Designing an antibody Fv against a Flavobacteriales DUF4286 domain-containing protein

Target sequence, whose residues appear without a prefix: MAYTSQKHLCPTLVLTSSIDMQIYNITFIVELNIEKDWATHVDKELLPEIAKNVQQIDLLRVEFVDGVEQIKGTTFSMQFYCAEPEHLRWVNEIGHQLVLQKLYRAFPQDWVAFASRLEFLKSYA

Starting Fv, with heavy (H:) and light (L:) chains each numbered sequentially: VH: EVQLVQSGAEVKKPGESLKISCRGSGYNFLNYYIGWVRQMPGKGLEWMGIINPANSDTRYSPSFQGQVTISADKSINTAYLQWSSLKASDTAMYYCARKAVGGGFSDHHGPYWGQGTLVTVSS VL: DIQMTQSPSSLSASVGDRVTITCRASQSVDIFLNWYQQKPGKTPKLLIYAADKLKSGVPSRFSGSGSGTDFTLTISSLQPEDFATYYCQQLGLNTPSSFGQGTKVEIK

Predicted complex (target, then binder):
């Protein structure tokens, strides 16, 4: 077994004690009659346009597991990963409203949304 | 059935504090905003502000910013409108309304309004 | 800070008349405009959403038009049950909305 000295440096972990990751979540409940068109519009028209403004956007379809009360329609979670305060500020001041406005214009009916902020408490591995 | 039930009428003097309530039932309280609307005697409707009860995010119309406090207690599905010091000009009917966000029309029978709370402020 | 101005402030009309109410926004509100009806002692009732879409269960004699800053509510043939005050509302999605000052419609 031989190693070469060309191994590139992995970034050294810099211990800055104040790094906070925030996830700005928007939950959508979308009625079945528009679900396919809604999801296609979000995937192809909406999210590619706005993703550059934050670190990452995940779109998740929520499928409830046994023992959870069923909600009429399909639930999606749109999660904006805000690693910097400017990301959270942009989502809170611009991004959230922009998403709602574009979706309302495309689909003025048959969906609702509500926002929440997810705070990391601890990770386990 | 969706219902918004408001606290009863109030008769107050200028300078007194007041907190009125709006209790939601028949739906998931955390899935909708609650708004407060003022209607002064013989006058039109005025939005005062809205609250997201899931995270307490609260936004006021400019003329009401700093004049009232909107809050919610999600453990009892209740929103509040509060004055620290009432004025005679606060005499009005106050409605709460459930406000859908986004397309907002999946419940098509909304928006749902509370029955109103009459607040009378007189010296 | 969007101001909504309705015209006229009041009107009188006969059963069967065509009634037109206008609403002007101080800046563009796109299609985010609703129309409400309020009868004395009652809570407001939504008639029109997204500027021109009729809410389910509302009679087809009601219609809305416009976009941007200028909007119109029309009652094509006024009925006795239509006497009320009508409000336009700029719809704030995740922000507070704004109402026009209202138009009182009286039946002769």
């Amino acid at each position: 077994m031989a190693y070469t000295s060309q191994k590139h440096l992995c970034p050294t972990l810099v211990l800055t004690s104040s790094i906070d990751m925030q996830i700005y979540n928007i939950t959508f409940i979308v009625e079945l009659n528009i679900e396919k068109d809604w999801a296609t519009h979000v995937d192809k028209e909406l999210l590619p346009e706005i993703a550059k403004n934050v670190q990452q956007i995940d779109l998740l379809r929520v499928e409830f597991v046994d023992g959870v009360e069923q909600i009429k329609g399909t639930t999606f979670s749109m999660q904006f990963y805000c690693a910097e305060p400017e990301h959270l500020r942009w989502v809170n001041e611009i991004g959230h409203q922009l998403v709602l406005q574009k979706l309302y214009r495309a689909f003025p009916q048959d969906w609702v949304a509500f926002a929440s902020r997810l705070e990391f408490l601890k990770s386990y591995a | 059935e969706v219902q918004l039930v408001q606290s009863g009428a109030e008769v107050k003097k200028p300078g007194e504090s007041l907190k009125i309530s709006c209790r939601g039932s028949g739906y998931n309280f955390l899935n909708y905003y609650i708004g407060w609307v003022r209607q002064m005697p013989g006058k039109g409707l005025e939005w005062m502000g809205i609250i997201n009860p899931a995270n307490s995010d609260t936004r006021y119309s400019p003329s009401f910013q700093g004049q009232v406090t909107i809050s919610a207690d999600k453990s009892i599905n209740t929103a509040y409108l509060q004055w620290s010091s009432l004025k005679a000009s606060d005499t009005a009917m106050y409605y709460c309304a459930r406000k859908a966000v986004g397309g907002g029309f999946s419940d098509h029978h909304g928006p749902y309004w509370g029955q109103g709370t009459l607040v009378t402020v007189s010296s | 800070d969007i101001q909504m101005t309705q015209s006229p402030s009041s009107l009188s009309a006969s059963v069967g008349d065509r009634v037109t109410i206008t609403c002007r926004a101080s800046q563009s509100v796109d299609i985010f405009l609703n129309w409400y009806q309020q009868k004395p002692g009652k809570t407001p009732k939504l008639l029109i959403y997204a500027a021109d879409k009729l809410k389910s269960g509302v009679p087809s004699r009601f219609s809305g038009s416009g976009s941007g800053t200028d909007f119109t509510l029309t009652i094509s043939s006024l009925q006795p049950e239509d006497f009320a005050t009508y409000y336009c509302q700029q719809l704030g999605l995740n922000t507070p909305s704004s109402f026009g000052q209202g138009t009182k419609v009286e039946i002769k």

All structures and binding changes here are computed predictions, not laboratory measurements.

Introducing H:H108D in CDR-H3 is predicted to raise binding to the target. The histidine grazes target E31, while the aspartate grazes K72. A negative charge may suit that lysine, though such faint contacts explain little. This variant becomes the working design.

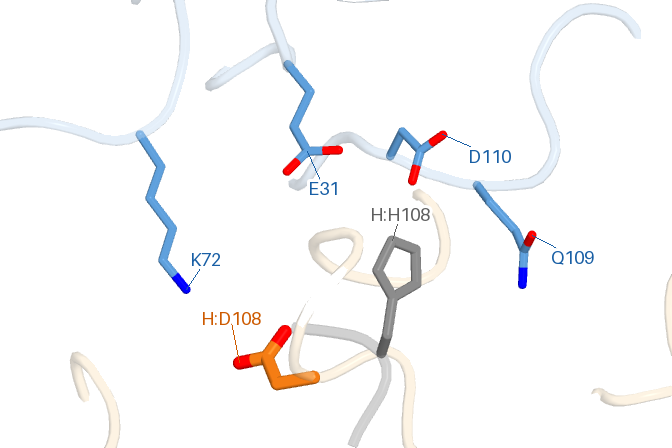
H:H108D near target E31 and K72, with the old side chain gray, the new one orange and target residues blue. Throughout, dashed lines are the polar contacts of just the one model drawn; the text follows the consensus of the predictions, so the two can differ.

The variant combining H:V101M and H:D107E in CDR-H3 with L:L93I in CDR-L3 is predicted to bind less strongly. H:M101 leaves target L100 and W111 for F114 and a backbone hydrogen bond with A113, and neighboring H:G102 loses its backbone bonds to D110 and W111. H:E107 keeps the salt bridge to K72, and L:I93 keeps the leucine's partners. The rearranged loop may be responsible, but no single replacement can be blamed, and none is kept.

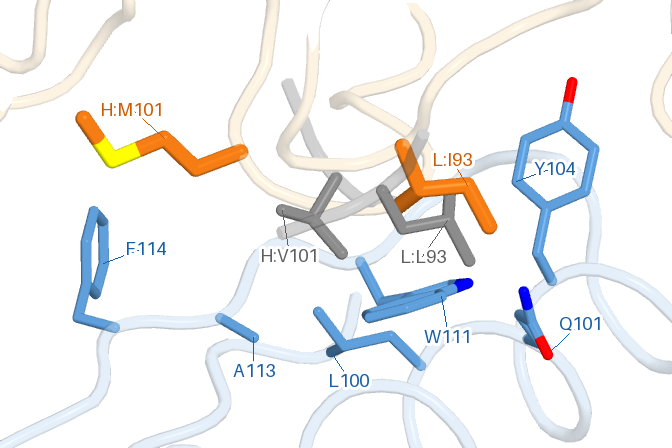
H:V101M and L:L93I with target L100, Q101, Y104, W111, A113 and F114.

For the binder in complex with the target, L:L93M is predicted to be an affinity-neutral change. Like leucine, methionine rests against L100, Q101 and Y104 on a target helix, which suggests that either nonpolar chain can cover this patch. The working design stays unchanged.

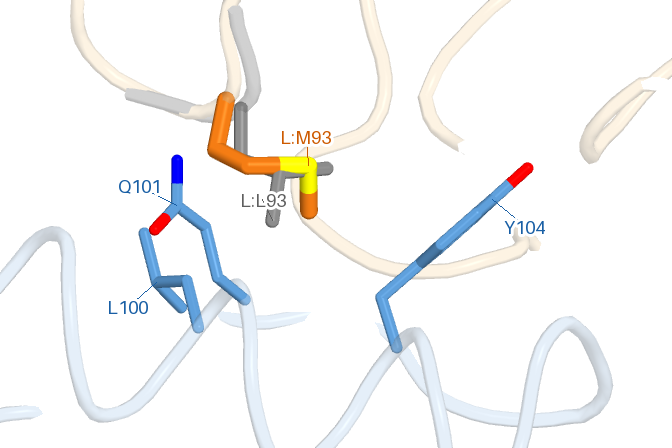
L:L93M beside target L100, Q101 and Y104.

Per the model, H:L30A in CDR-H1 probably has little effect on affinity. The leucine only brushes target F114 and the alanine has no consistent contact, so there is apparently little to lose. The leucine stays.

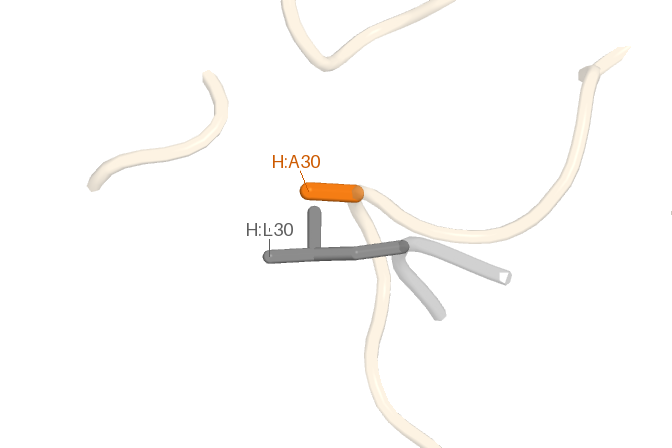
H:L30A, with no target residue close enough to be drawn.

Introducing H:R59K in CDR-H2 is expected to leave binding intact. The arginine skims target Y24, N92 and H96, whereas the shorter lysine makes no lasting contact. Those light touches seem dispensable here, and the replacement is not adopted.

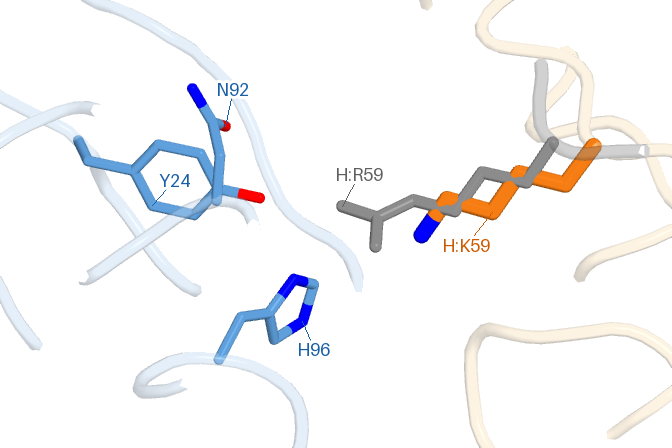
H:R59K near target Y24, N92 and H96.

The H:N31W variant, altered in CDR-H1, is predicted to bind more strongly. Asparagine lies against target F114 alone, while tryptophan also reaches I29 and I71. Its broad ring plausibly buries more of this hydrophobic surface. In CDR-H3, H:G102 gives up its backbone bonds as H:G103 forms bonds to target Q109 and W111. The tryptophan joins the working design.

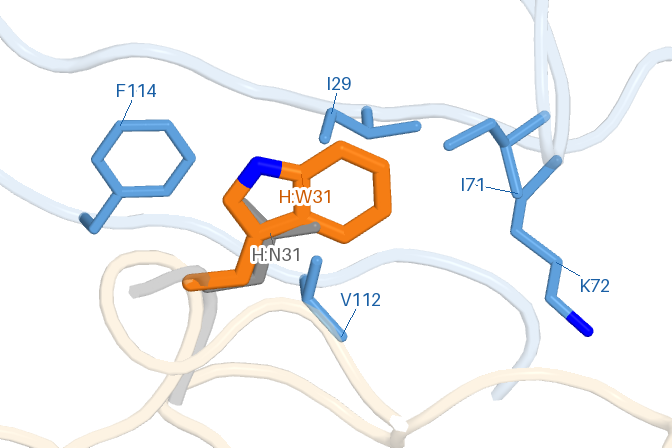
H:N31W with target I29, I71, K72, V112 and F114.

In the modelled complex, L:G92F in CDR-L3 is a strongly affinity-reducing change. Glycine has no stable target contact, and phenylalanine gains one with Q101. However, hydrogen bonds disappear elsewhere: H:N52 to target A115, H:R59 to N92 and H:G103 to Q109. The bulky ring may nudge the whole Fv out of position, so the glycine stays.

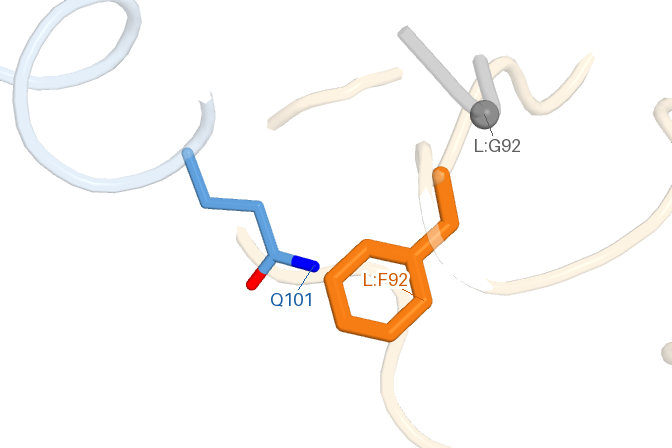
L:G92F beside target Q101.

Per the model, H:S106E in CDR-H3 probably lowers affinity. Serine hydrogen-bonds to target E31 through both its backbone and its side chain. Glutamate loses these bonds and brings its negative charge close to D110. A small hydrogen-bond donor likely suits this acidic spot better, and the serine is retained.

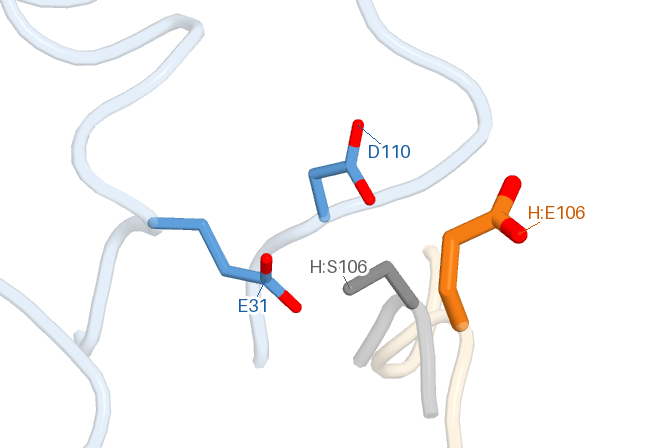
H:S106E with target E31 and D110.

Introducing H:F105Y in CDR-H3 is predicted to weaken binding. Both rings nestle against target I29, E31, K72 and V112, although the bond from H:G103 to Q109 is lost with tyrosine. The added hydroxyl may be awkward to bury, but the similar contacts leave the cause unclear. Phenylalanine stays.

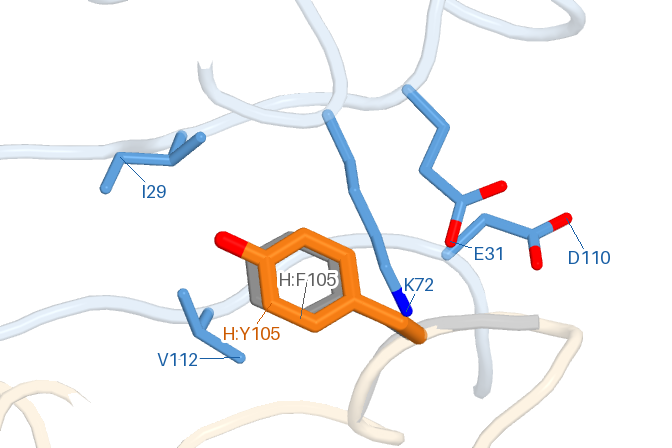
H:F105Y among target I29, E31, K72, D110 and V112.

The variant with H:A54I in CDR-H2, H:G103L in CDR-H3 and L:L93E in CDR-L3 is expected to bind far less strongly. It cannot be placed reliably on the target, so its contacts are unknown. In the working design, H:A54 just reaches target F114 and A115, H:G103 bonds through its backbone to Q109 and W111, and L:L93 covers L100, Q101 and Y104. Crowding at either heavy-chain site or a charge on that largely nonpolar patch could each do harm. All three are discarded.

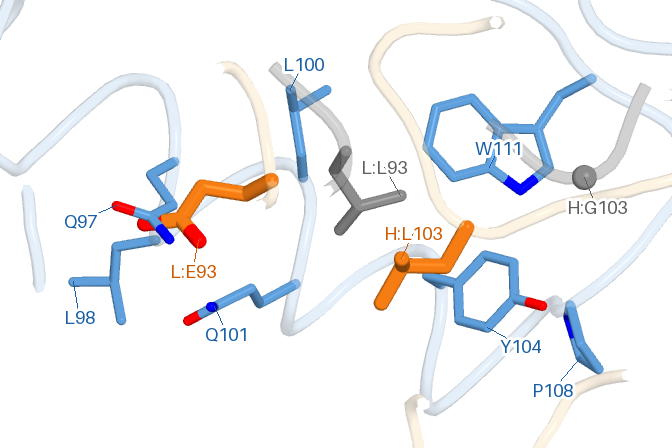
H:G103L and L:L93E laid onto the earlier design's pose, near target L100, Q101, Y104, P108 and W111.

For the bound Fv, H:G102S in CDR-H3 is computed to be an affinity-neutral change. Glycine hardly meets target Y104 and W111, while serine leans on W111 and hydrogen-bonds to its backbone. Meanwhile H:G103 swaps its bonds with Q109 and W111 for one with P108. Gains and losses may cancel, and the working design keeps glycine.

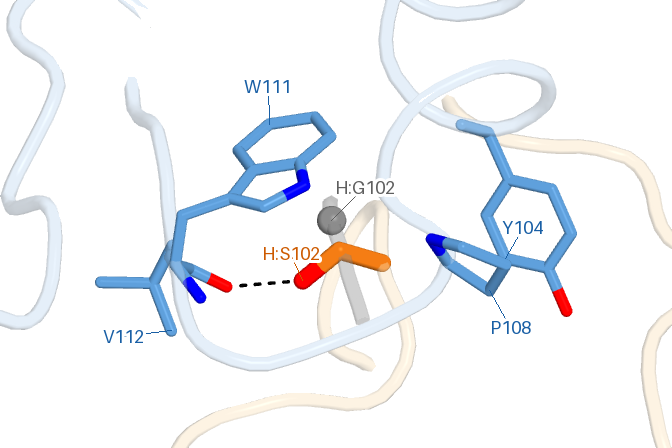
H:G102S with target Y104, P108, W111 and V112.

Per the model, H:W31E probably lowers affinity. Glutamate still touches target I29 and F114 but no longer I71, and the CDR-H3 backbone bonds shift back from H:G103 to H:G102. A smaller, charged side chain is presumably a poor cover for this hydrophobic patch. Tryptophan remains.

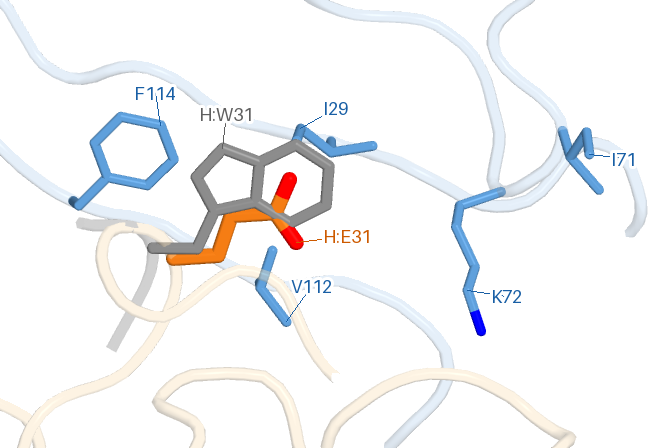
H:W31E with target I29, I71, K72, V112 and F114.

Introducing H:W31F together with L:I31V in CDR-L1 and L:N94G in CDR-L3 is expected to lower binding sharply. Phenylalanine keeps target I29 and F114 but misses I71, and valine scarcely reaches R105, which isoleucine lies against. Glycine gives up the asparagine's hydrogen bond to H96 and nearly all its packing with H96, Q97 and L100. Each smaller residue sheds contact, but their shares of the loss cannot be separated. None is carried forward.

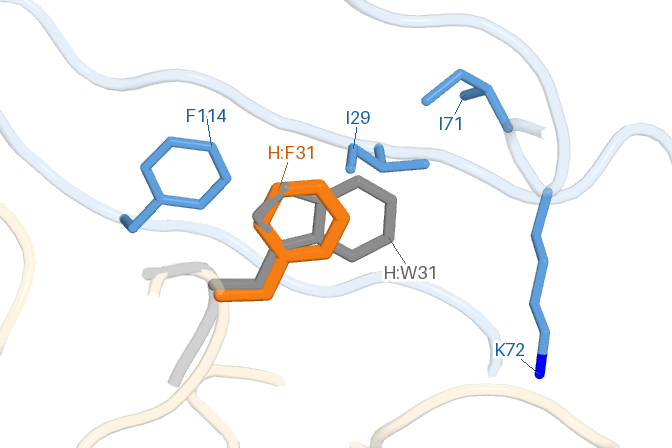
H:W31F with target I29, I71, K72 and F114.

The variant combining H:V101L with L:L91K and L:T95L in CDR-L3 is predicted to bind more strongly. H:L101 keeps the valine's contacts with target L100 and A113. L:K91 lies against Y104 as leucine did, presumably through the hydrocarbon part of its chain. L:L95 settles onto Q97, which threonine only grazes, while L:N94 loses its packing there. H:Y33 and H:A54 also gain contact with F114, and H:W31 with K72. Closer packing may explain the gain, though no one replacement can be credited. All three enter the working design.

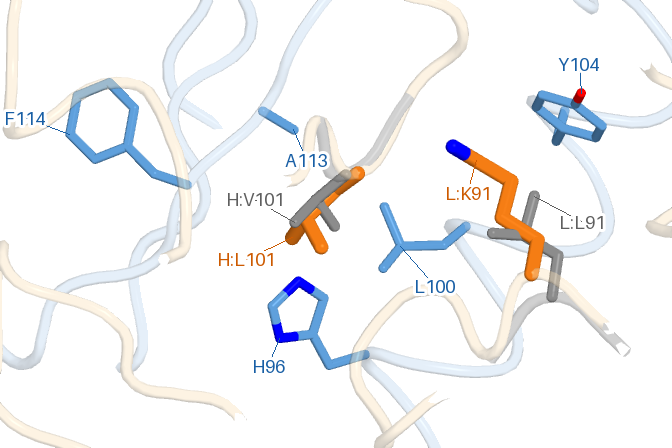
H:V101L and L:L91K with target H96, L100, Y104, A113 and F114.

This is the best design overall. It carries H:N31W, H:V101L, H:H108D, L:L91K and L:T95L, has a confidently modelled interface, and is predicted to bind far better than the starting Fv.

Final sequence: VH: EVQLVQSGAEVKKPGESLKISCRGSGYNFLWYYIGWVRQMPGKGLEWMGIINPANSDTRYSPSFQGQVTISADKSINTAYLQWSSLKASDTAMYYCARKALGGGFSDDHGPYWGQGTLVTVSS VL: DIQMTQSPSSLSASVGDRVTITCRASQSVDIFLNWYQQKPGKTPKLLIYAADKLKSGVPSRFSGSGSGTDFTLTISSLQPEDFATYYCQQKGLNLPSSFGQGTKVEIK

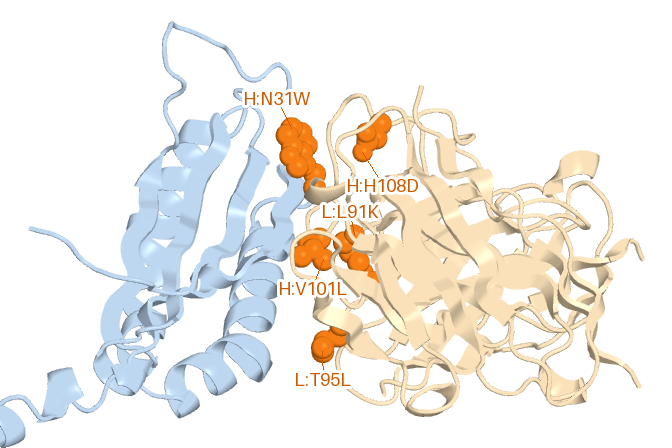
The final complex, with the target pale blue, the binder pale orange and side chains that differ from the start shown as orange spheres.

On the target's strands, the predictions favor tryptophan at H:31 over I29 and F114, and phenylalanine rather than tyrosine at H:105 against I29 and V112. H:N52 and H:N55 bond to the backbone of target A115, and H:G103 and H:G104 to that of W111, though none of these is tested alone. By the loops bearing E31 and K72, the preference is for a small donor at H:106 and aspartate at H:108, with H:D107 supplying a salt bridge.

On the helical side, the favored design sets leucine at H:101 against target L100, leucine or methionine at L:93 across L100, Q101 and Y104, and leucine at L:95 on Q97. It retains L:N94 for H96, and L:D30, L:I31 and L:F32 around R105. H:30, H:59 and H:102 tolerate the replacements tried. The predictions argue against a bulky ring at L:92, glutamate at H:31 or H:106, and shrinking several contacting side chains at once.